A binder for this site on a GGDEF domain-containing protein from Aquificaceae faces a mixed chemical problem. The surface combines greasy side chains, exposed loop backbone and closely spaced charges of both signs, and any polar group that is covered needs a partner to replace water. Every structure and binding outcome here is computed, and none is measured.

Target: MAQIVKKEFLESLLTHEIKELSRIKAQLNLAEHVPAIDNVTVAVVPVRGKAVEEVTEPIKRVLRDSDVMFPGEGYLILLLPGTDEMGAIHILEGVSEFLGGEMKFSYVVYPQEGESAKELVDRLKEKAKAELGVTLS

Starting binder, a 66-residue minibinder: MKITDEIVEIVYDKLLKKMKEEGIEVFDSDEVREVAIDFAMENNLSPDEFSEVLNRLEKLVRKRMQ

This is the structural model for those sequences.
């Protein structure tokens, strides 16, 4: 099951995951071939009509051990290492189903939507506000 | 809090203890990350202090697993 972490650690953890991918690629010396790009996804799921505390523990149990949850004010942020867009959608649809369905969500995918943790988090904030009406602090 | 070599050794020992208790024979990134997070939360580390612990723990693990 996923760890629950203070949201102030999000950028640090995302930075670490990006650095780990970069280190692995450098050690494998993949300059000539383009293997499947390892991805990290960060997502926002609004929690409307329920207390975040009520949904955190159940969702934690359906997430992978590698995943991290960051509870916010009326939302959850999910860090999904080793997860491309399609994988993220499957995980998020499962979370939506667990919560009763029809949940909207926003996400950003490394490296397609940013090369640094700061860039990705900034873009996620923009998407969350535009798509969900959620202000990330 | 200053992240000293002694602190990194303490966190490394917690990793080894966790692996022994769980019967895990091979380090992986998820276990290292989990132990570093647990330490950071337990000791109220700042994000910068957490990053330093995590990075130095990873380096120590890789050095000793050769």
């Amino acid at each position: 099951m996923a760890q629950i972490v203070k949201k102030e650690f999000l950028e640090s953890l995302l930075t670490h995951e990006i650095k780990e991918l970069s280190r692995i690629k450098a050690q494998l010396n993949l300059a000539e071939h383009v293997p499947a790009i390892d991805n990290v996804t960060v997502a926002v799921v609004p929690v409307r009509g329920k207390a975040v505390e009520e949904v955190t523990e159940p969702i934690k149990r359906v997430l992978r051990d590698s995943d991290v949850m960051f509870p916010g004010e009326g939302y959850l942020i999910l860090l999904l290492p080793g997860t491309d867009e399609m994988g993220a959608i499957h995980i998020l649809e499962g979370v939506s189903e667990f919560l009763g369905g029809e949940m909207k969500f926003s996400y950003v995918v490394y490296p397609q939507e940013g090369e640094s943790a700061k860039e990705l988090v900034d873009r996620l904030k923009e998407k969350a506000k535009a798509e969900l009406g959620v202000t990330l602090s | 809090m200053k992240i000293t070599d002694e602190i990194v050794e303490i966190v490394y020992d917690k990793l080894l203890k966790k692996m022994k208790e769980e019967g895990i024979e091979v380090f992986d990134s998820d276990e290292v990350r989990e132990v570093a997070i647990d330490f950071a939360m337990e000791n109220n580390l700042s994000p910068d202090e957490f990053s330093e612990v995590l990075n130095r723990l990873e380096k120590l693990v890789r050095k000793r697993m050769q």

Replacements are always in the binder. Each variant is built on and compared with the working design, the best so far.

## Variant 1

Problem: Phe27 has no steady target contact, Pro47 rests on target Glu8 and Phe9, and Arg62 pairs with target Glu20 beside Arg23. Is F27E+P47G+R62D predicted to bind worse than the start?

Solution: No, far better, and it becomes the working design. The backbones of Glu27 and Gly47 hydrogen-bond to target Arg23 and Glu8 respectively, while Asp62 has no steady partner. Removing repulsion near Arg23 may help, though no replacement is isolated.

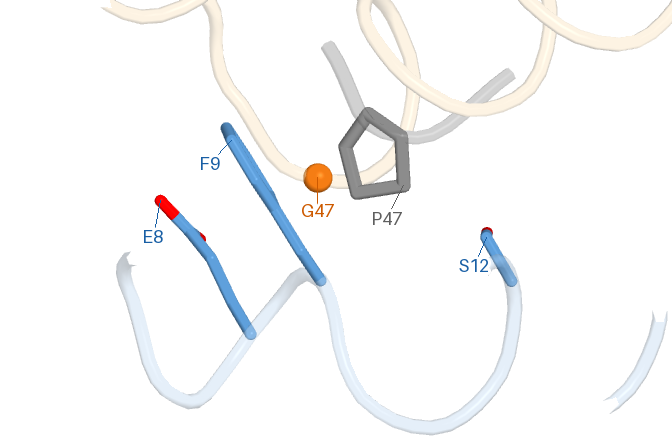
P47G near target Glu8, Phe9 and Ser12, with the old side chain gray, the new orange and target residues blue. Dashes in these pictures mark polar contacts in a single prediction; only those that persist from model to model count as bonds in the text.

## Variant 2

Problem: In helix 2, Arg33 salt-bridges target Glu17 and hydrogen-bonds to the Asp65 and Ser66 backbone. Glu34 grazes target Gln3, and Ile37 covers Gln3, Val5 and Leu13. Does R33Y+E34Q+I37A improve predicted binding?

Solution: No, it is far worse, with no reliable placement on the target. Losing both a charged anchor and hydrophobic bulk is a plausible cause.

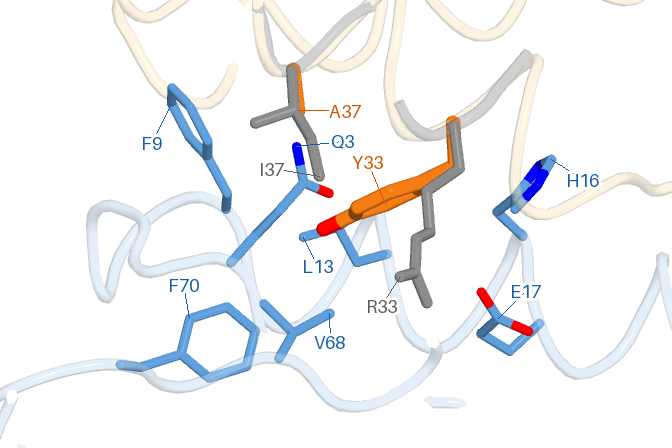
R33Y and I37A overlaid on the working design's pose, near target Gln3, Leu13 and Glu17.

## Variant 3

Problem: Glu27 bonds to target Arg23, Ala40 touches Phe9, and Glu58 engages His16 and Lys19. What happens to predicted affinity with E27I+A40S+E58K?

Solution: It falls. Ile27 loses its contact, while Ser40 still meets Phe9. Lys58 pairs with target Glu20 but approaches Arg23, so repulsion may offset the new salt bridge.

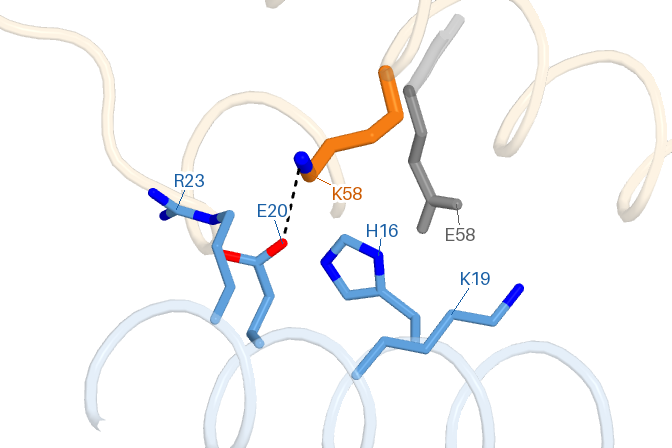
E58K among target His16, Lys19, Glu20 and Arg23.

## Variant 4

Problem: Glu27 meets target Arg23, Ile37 covers Gln3, Val5 and Leu13, and Glu58 pairs with Lys19. What is the expected outcome of E27N+I37V+E58T?

Solution: Probably diminished binding. Val37 keeps the same partners, but Asn27 only brushes Arg23 and Thr58 merely leans on target His16. Binder Arg33 also loses its Glu17 salt bridge, suggesting a cost in polar contacts.

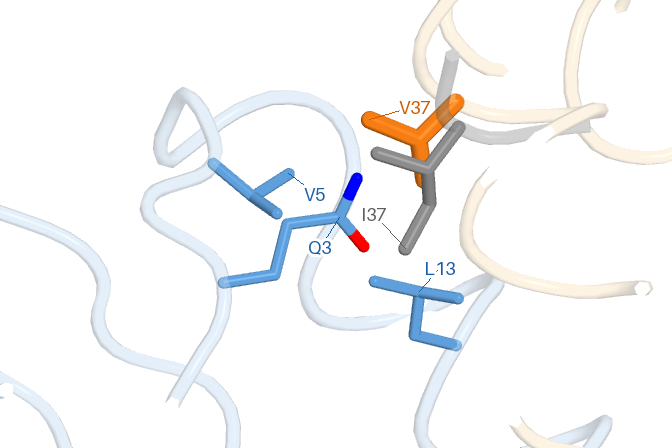
I37V beside target Gln3, Val5 and Leu13.

## Variant 5

Problem: Glu27 bonds to target Arg23, Arg33 to Glu17 and the Ser66 loop, and Leu54 lies against His16. Verdict on E27D+R33I+L54Q?

Solution: Strongly detrimental in the prediction. Ile33 touches target Leu13 and His16 but cannot supply arginine's polar bonds, a likely cost. Asp27 loses contact, and Gln54 only skims target Ser12 and His16.

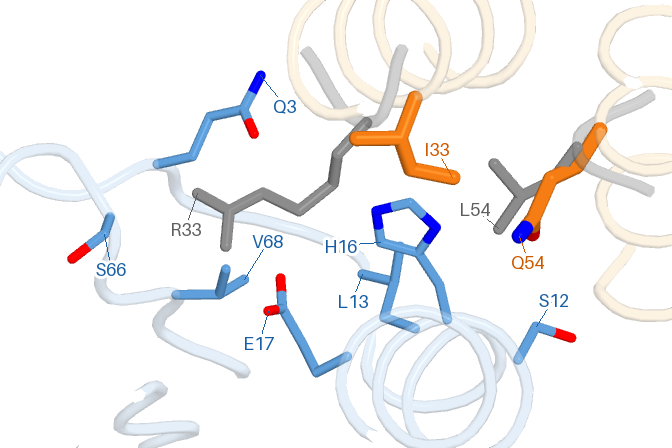
R33I and L54Q near target Ser12, Leu13, His16 and Glu17.

## Variant 6

Problem: Arg33 links target Glu17 to the Ser66 loop, Ser46 grazes Glu8 and Phe9, and Ser51 hydrogen-bonds to Ser12. Is R33V+S46T+S51T predicted to bind worse?

Solution: Yes, far worse. Both threonines preserve the serines' contacts, whereas Val33 reaches only target His16. That makes the lost arginine the likeliest cause.

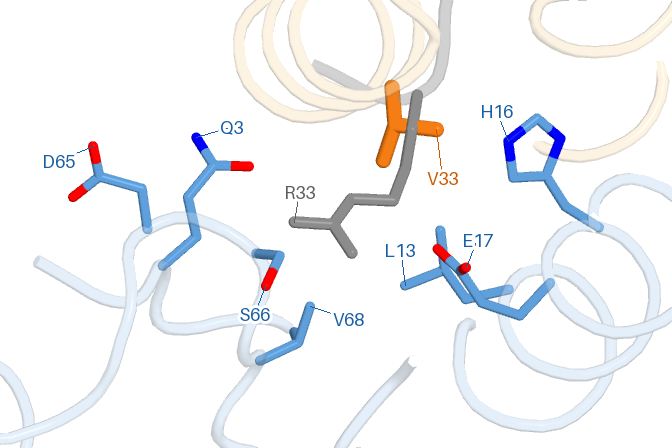
R33V near target His16, Glu17 and Ser66.

## Variant 7

Problem: Ser46 grazes target Glu8 and Phe9. In helix 3, Phe50 covers target Phe9, Ser12 and Leu13, while Val61 has no steady partner. Does S46T+F50L+V61A improve predicted binding?

Solution: Yes, and all three carry forward. Leu50 keeps Phe9 and Leu13, Thr46 brushes Phe9, and Ala61 stays out of contact. The smaller leucine may let the helices settle differently: binder Glu34 now bonds to target Gln3, and Glu27, Glu58 and Asp62 pair with target Arg23.

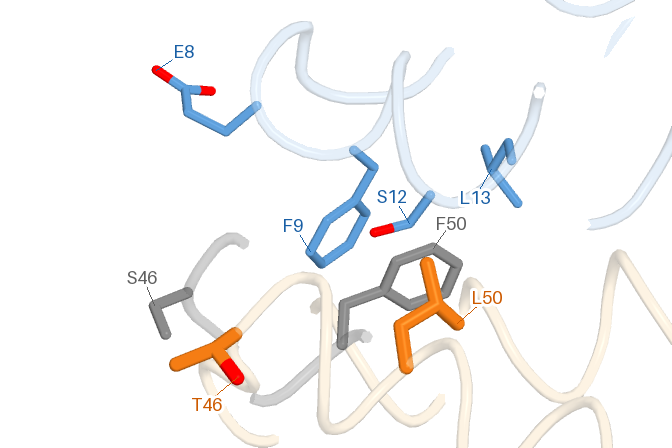
F50L and S46T near target Glu8, Phe9, Ser12 and Leu13.

## Variant 8

Problem: Arg33 pairs with target Glu17, while Glu58 and Asp62 pair with Arg23. What happens to predicted affinity with R33N+E58Q+D62Q?

Solution: It falls sharply. Asn33 hydrogen-bonds to target His16 and Glu17 but misses Ser66. Gln58 grazes Arg23 and Gln62 rests on it. Neutral amides seem poor substitutes for these charges.

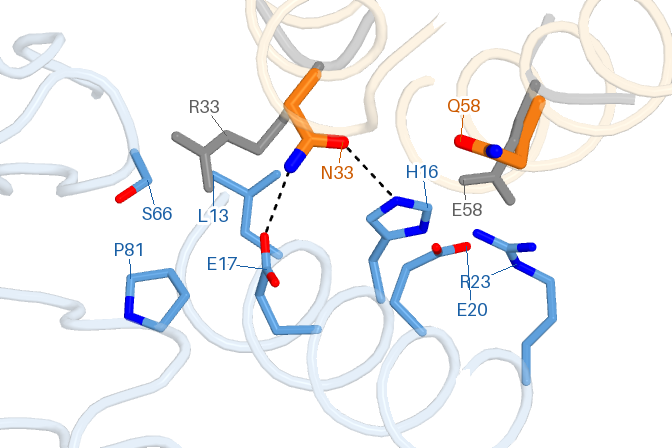
R33N and E58Q near target His16, Glu17, Glu20 and Arg23.

## Variant 9

Problem: Glu34 contacts target Gln3, Thr46 brushes Phe9, and the Gly47 backbone bonds to Ser12. What is the expected outcome of E34Q+T46S+G47P?

Solution: Probably diminished binding. Those contacts survive, and Pro47 adds packing on target Glu8 and Phe9. Binder Glu27 loses its Arg23 salt bridge, but the local contacts do not explain the decline.

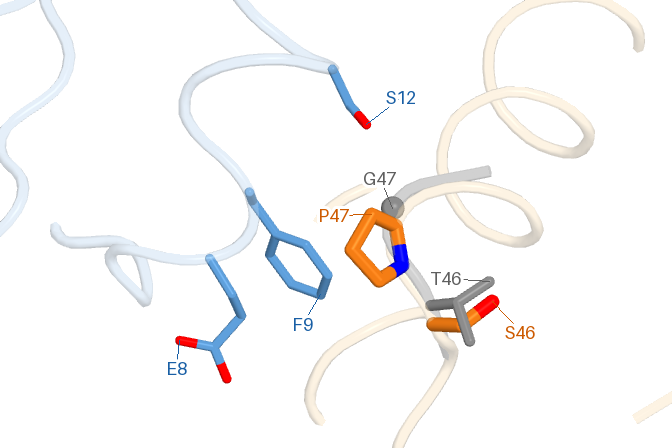
G47P and T46S beside target Glu8, Phe9 and Ser12.

## Variant 10

Problem: Asp38 hydrogen-bonds to target Gln3, Gly47 meets Ser12, and Leu50 covers Phe9 and Leu13. Verdict on D38I+G47M+L50Y?

Solution: Predicted to be highly detrimental, with no dependable bound arrangement. Isoleucine cannot make aspartate's hydrogen bond, and methionine and tyrosine may crowd the target helix.

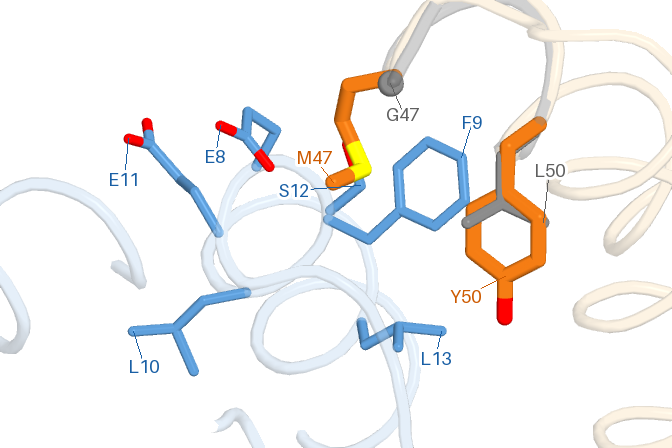
G47M and L50Y overlaid on the working design's pose, near target Phe9, Ser12 and Leu13.

## Variant 11

Problem: Asp30 touches target Ser66, Glu34 contacts Gln3, and Glu58 pairs with Arg23. Is D30E+E34A+E58K predicted to bind worse?

Solution: Yes, it is worse. Glu30 approaches target Asp65 and Lys58 approaches Arg23, both probably repulsive. Ala34 scarcely reaches Gln3, and binder Glu27 and Asp62 lose their Arg23 salt bridges.

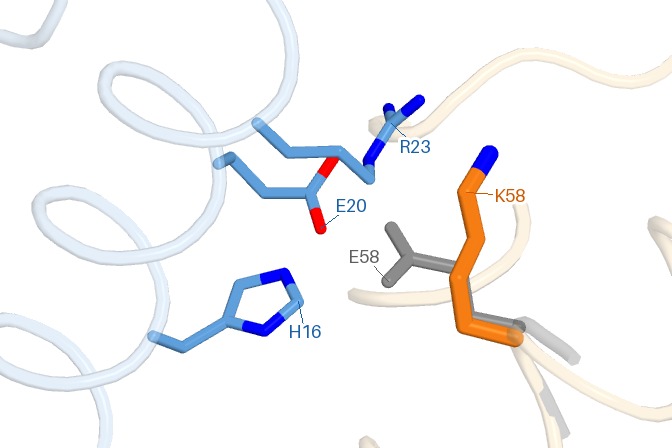
E58K near target His16, Glu20 and Arg23.

## Variant 12

Problem: Arg33 bonds to target Glu17 and Ser66, Met41 rests on Phe9, and Glu58 pairs with Arg23. Does R33M+M41S+E58D improve predicted binding?

Solution: No, it makes it far worse. Met33 lies along target Leu13, His16 and Glu17, suggesting that length without charge is insufficient. Ser41 hardly reaches Phe9, and the shorter Asp58 trades Arg23 for target His16, still near Glu20.

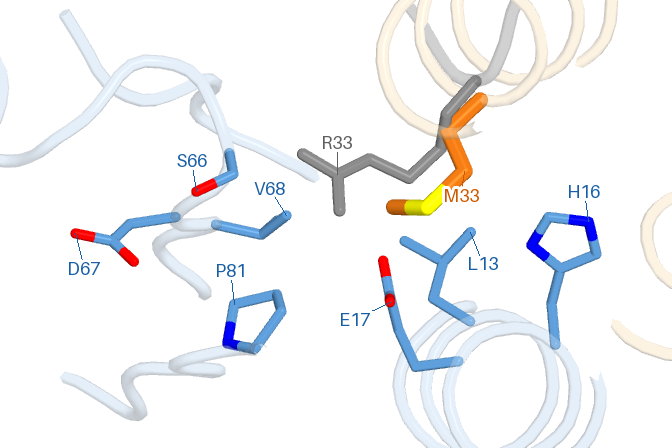
R33M near target Leu13, His16, Glu17 and Ser66.

## Variant 13

Problem: Ser29 grazes target Glu20, Arg33 bonds to Glu17 and Ser66, and Gly47 meets Ser12. What happens to predicted affinity with S29R+R33K+G47D?

Solution: It drops steeply, although Lys33 keeps both bonds and Asp47 adds contacts with target Phe9 and Ser12. Arg29 pairs with Glu20 but nears target Arg23. Repulsion there, a partly buried aspartate or the missing guanidinium group could each contribute.

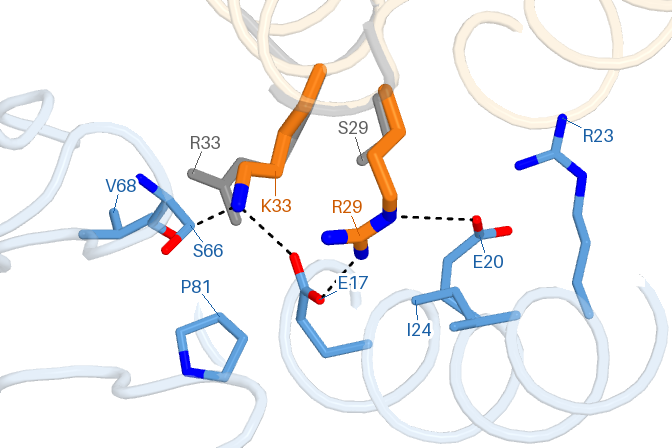
R33K and S29R near target Glu17, Glu20, Arg23 and Ser66.

## Variant 14

Problem: Arg33, Glu34 and Glu58 engage target Glu17, Gln3 and Arg23 respectively. What is the expected outcome of R33L+E34A+E58N?

Solution: Probably much weaker binding, and no trustworthy complex emerges. Removing charged partners at both Glu17 and Arg23 may leave too little to orient the binder.

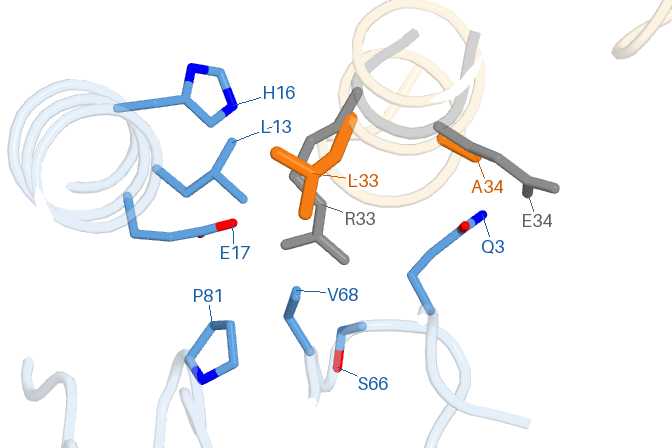
R33L and E34A overlaid on the working design's pose, near target Gln3, Glu17 and Ser66.

## Variant 15

Problem: Arg33 bonds to target Glu17 and Ser66, Met41 touches Phe9, and Gly47 meets Ser12. Verdict on R33P+M41T+G47P?

Solution: Very detrimental, as modelled. Pro33 touches only target His16 and may distort helix 2, since proline lacks a backbone NH. Thr41 loses contact, and Pro47's added packing on target Glu8 and Phe9 does not compensate.

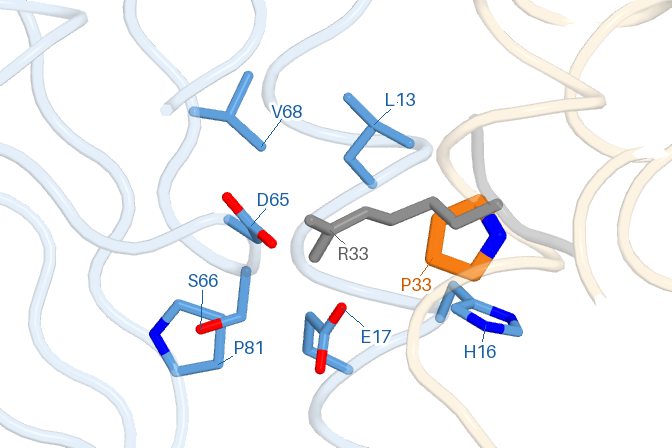
R33P near target His16, Glu17 and Ser66.

## Variant 16

Problem: Binder Leu16, in helix 1, has no steady target contact. Asp30 touches target Ser66, and Met41 rests on Phe9. Is L16V+D30T+M41Q predicted to bind worse?

Solution: No, it is better, and becomes the working design. Gln41 keeps Phe9, adds target Val5 and Lys6, and hydrogen-bonds to the Lys6 backbone. Thr30 meets target Asp65 without a competing charge, while Val16 makes no contact. Either interface change could explain the gain.

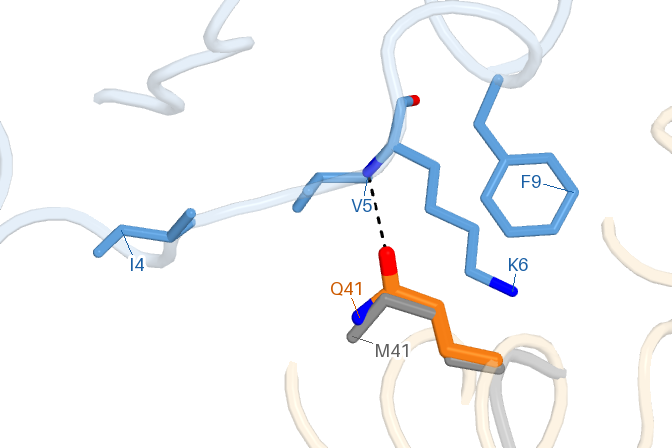
M41Q beside target Val5, Lys6 and Phe9.

## Variant 17

Problem: Asp38 hydrogen-bonds to target Gln3, Gln41 to the Lys6 backbone, and Leu45 grazes Phe9. Does D38Y+Q41L+L45I improve predicted binding?

Solution: No, it is far worse, and its position on the target is uncertain. Leucine cannot form glutamine's side-chain hydrogen bond, and tyrosine may be too bulky beside Gln3.

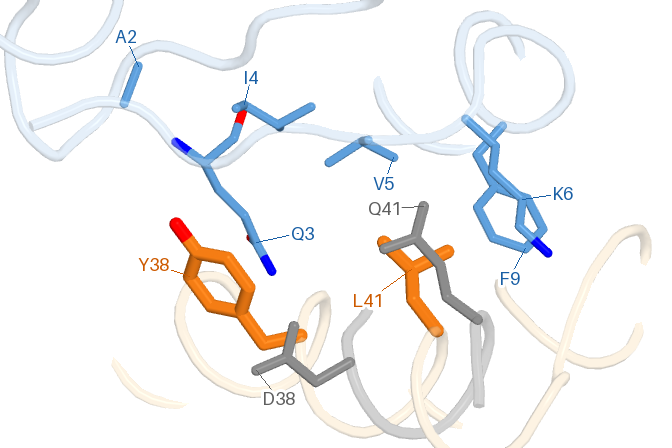
Q41L and D38Y overlaid on the working design's pose, near target Gln3, Lys6 and Phe9.

## What the target wants

The best design is variant 16, which carries the replacements of variants 1 and 7 and is predicted to bind far better than the start.

Final binder: MKITDEIVEIVYDKLVKKMKEEGIEVEDSTEVREVAIDFAQENNLTGDELSEVLNRLEKLADKRMQ

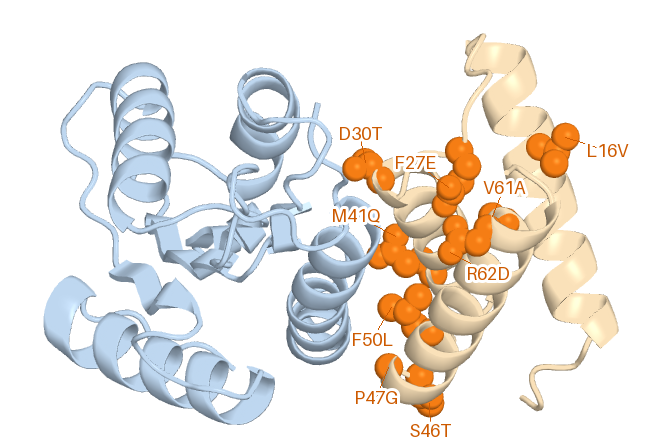
The final complex, with the target pale blue, the binder pale orange and side chains that differ from the start as orange spheres.

The predictions favor arginine at binder position 33, joining target Glu17 to the Ser66 backbone. Every variant replacing it fares far worse, even with lysine, though none changes it alone. They also favor a nonpolar core: binder Ile37, Ala40 and Leu50 over target Val5, Phe9 and Leu13, with Leu54 against His16.

Around that core, the favored design offers polar partners: Glu34 and Asp38 for target Gln3, Gln41 for the Lys6 backbone, Asn55 for Lys19, and neutral Thr30 beside Asp65. Gly47 keeps a small footprint at target Ser12, and the acids Glu58 and Asp62 complement target Arg23.

The predictions discourage positive charge near target Arg23, a longer acid beside Asp65, bulky hydrophobic residues at binder position 38, and larger side chains at 47. Because replacements always come in groups, these preferences remain inferences.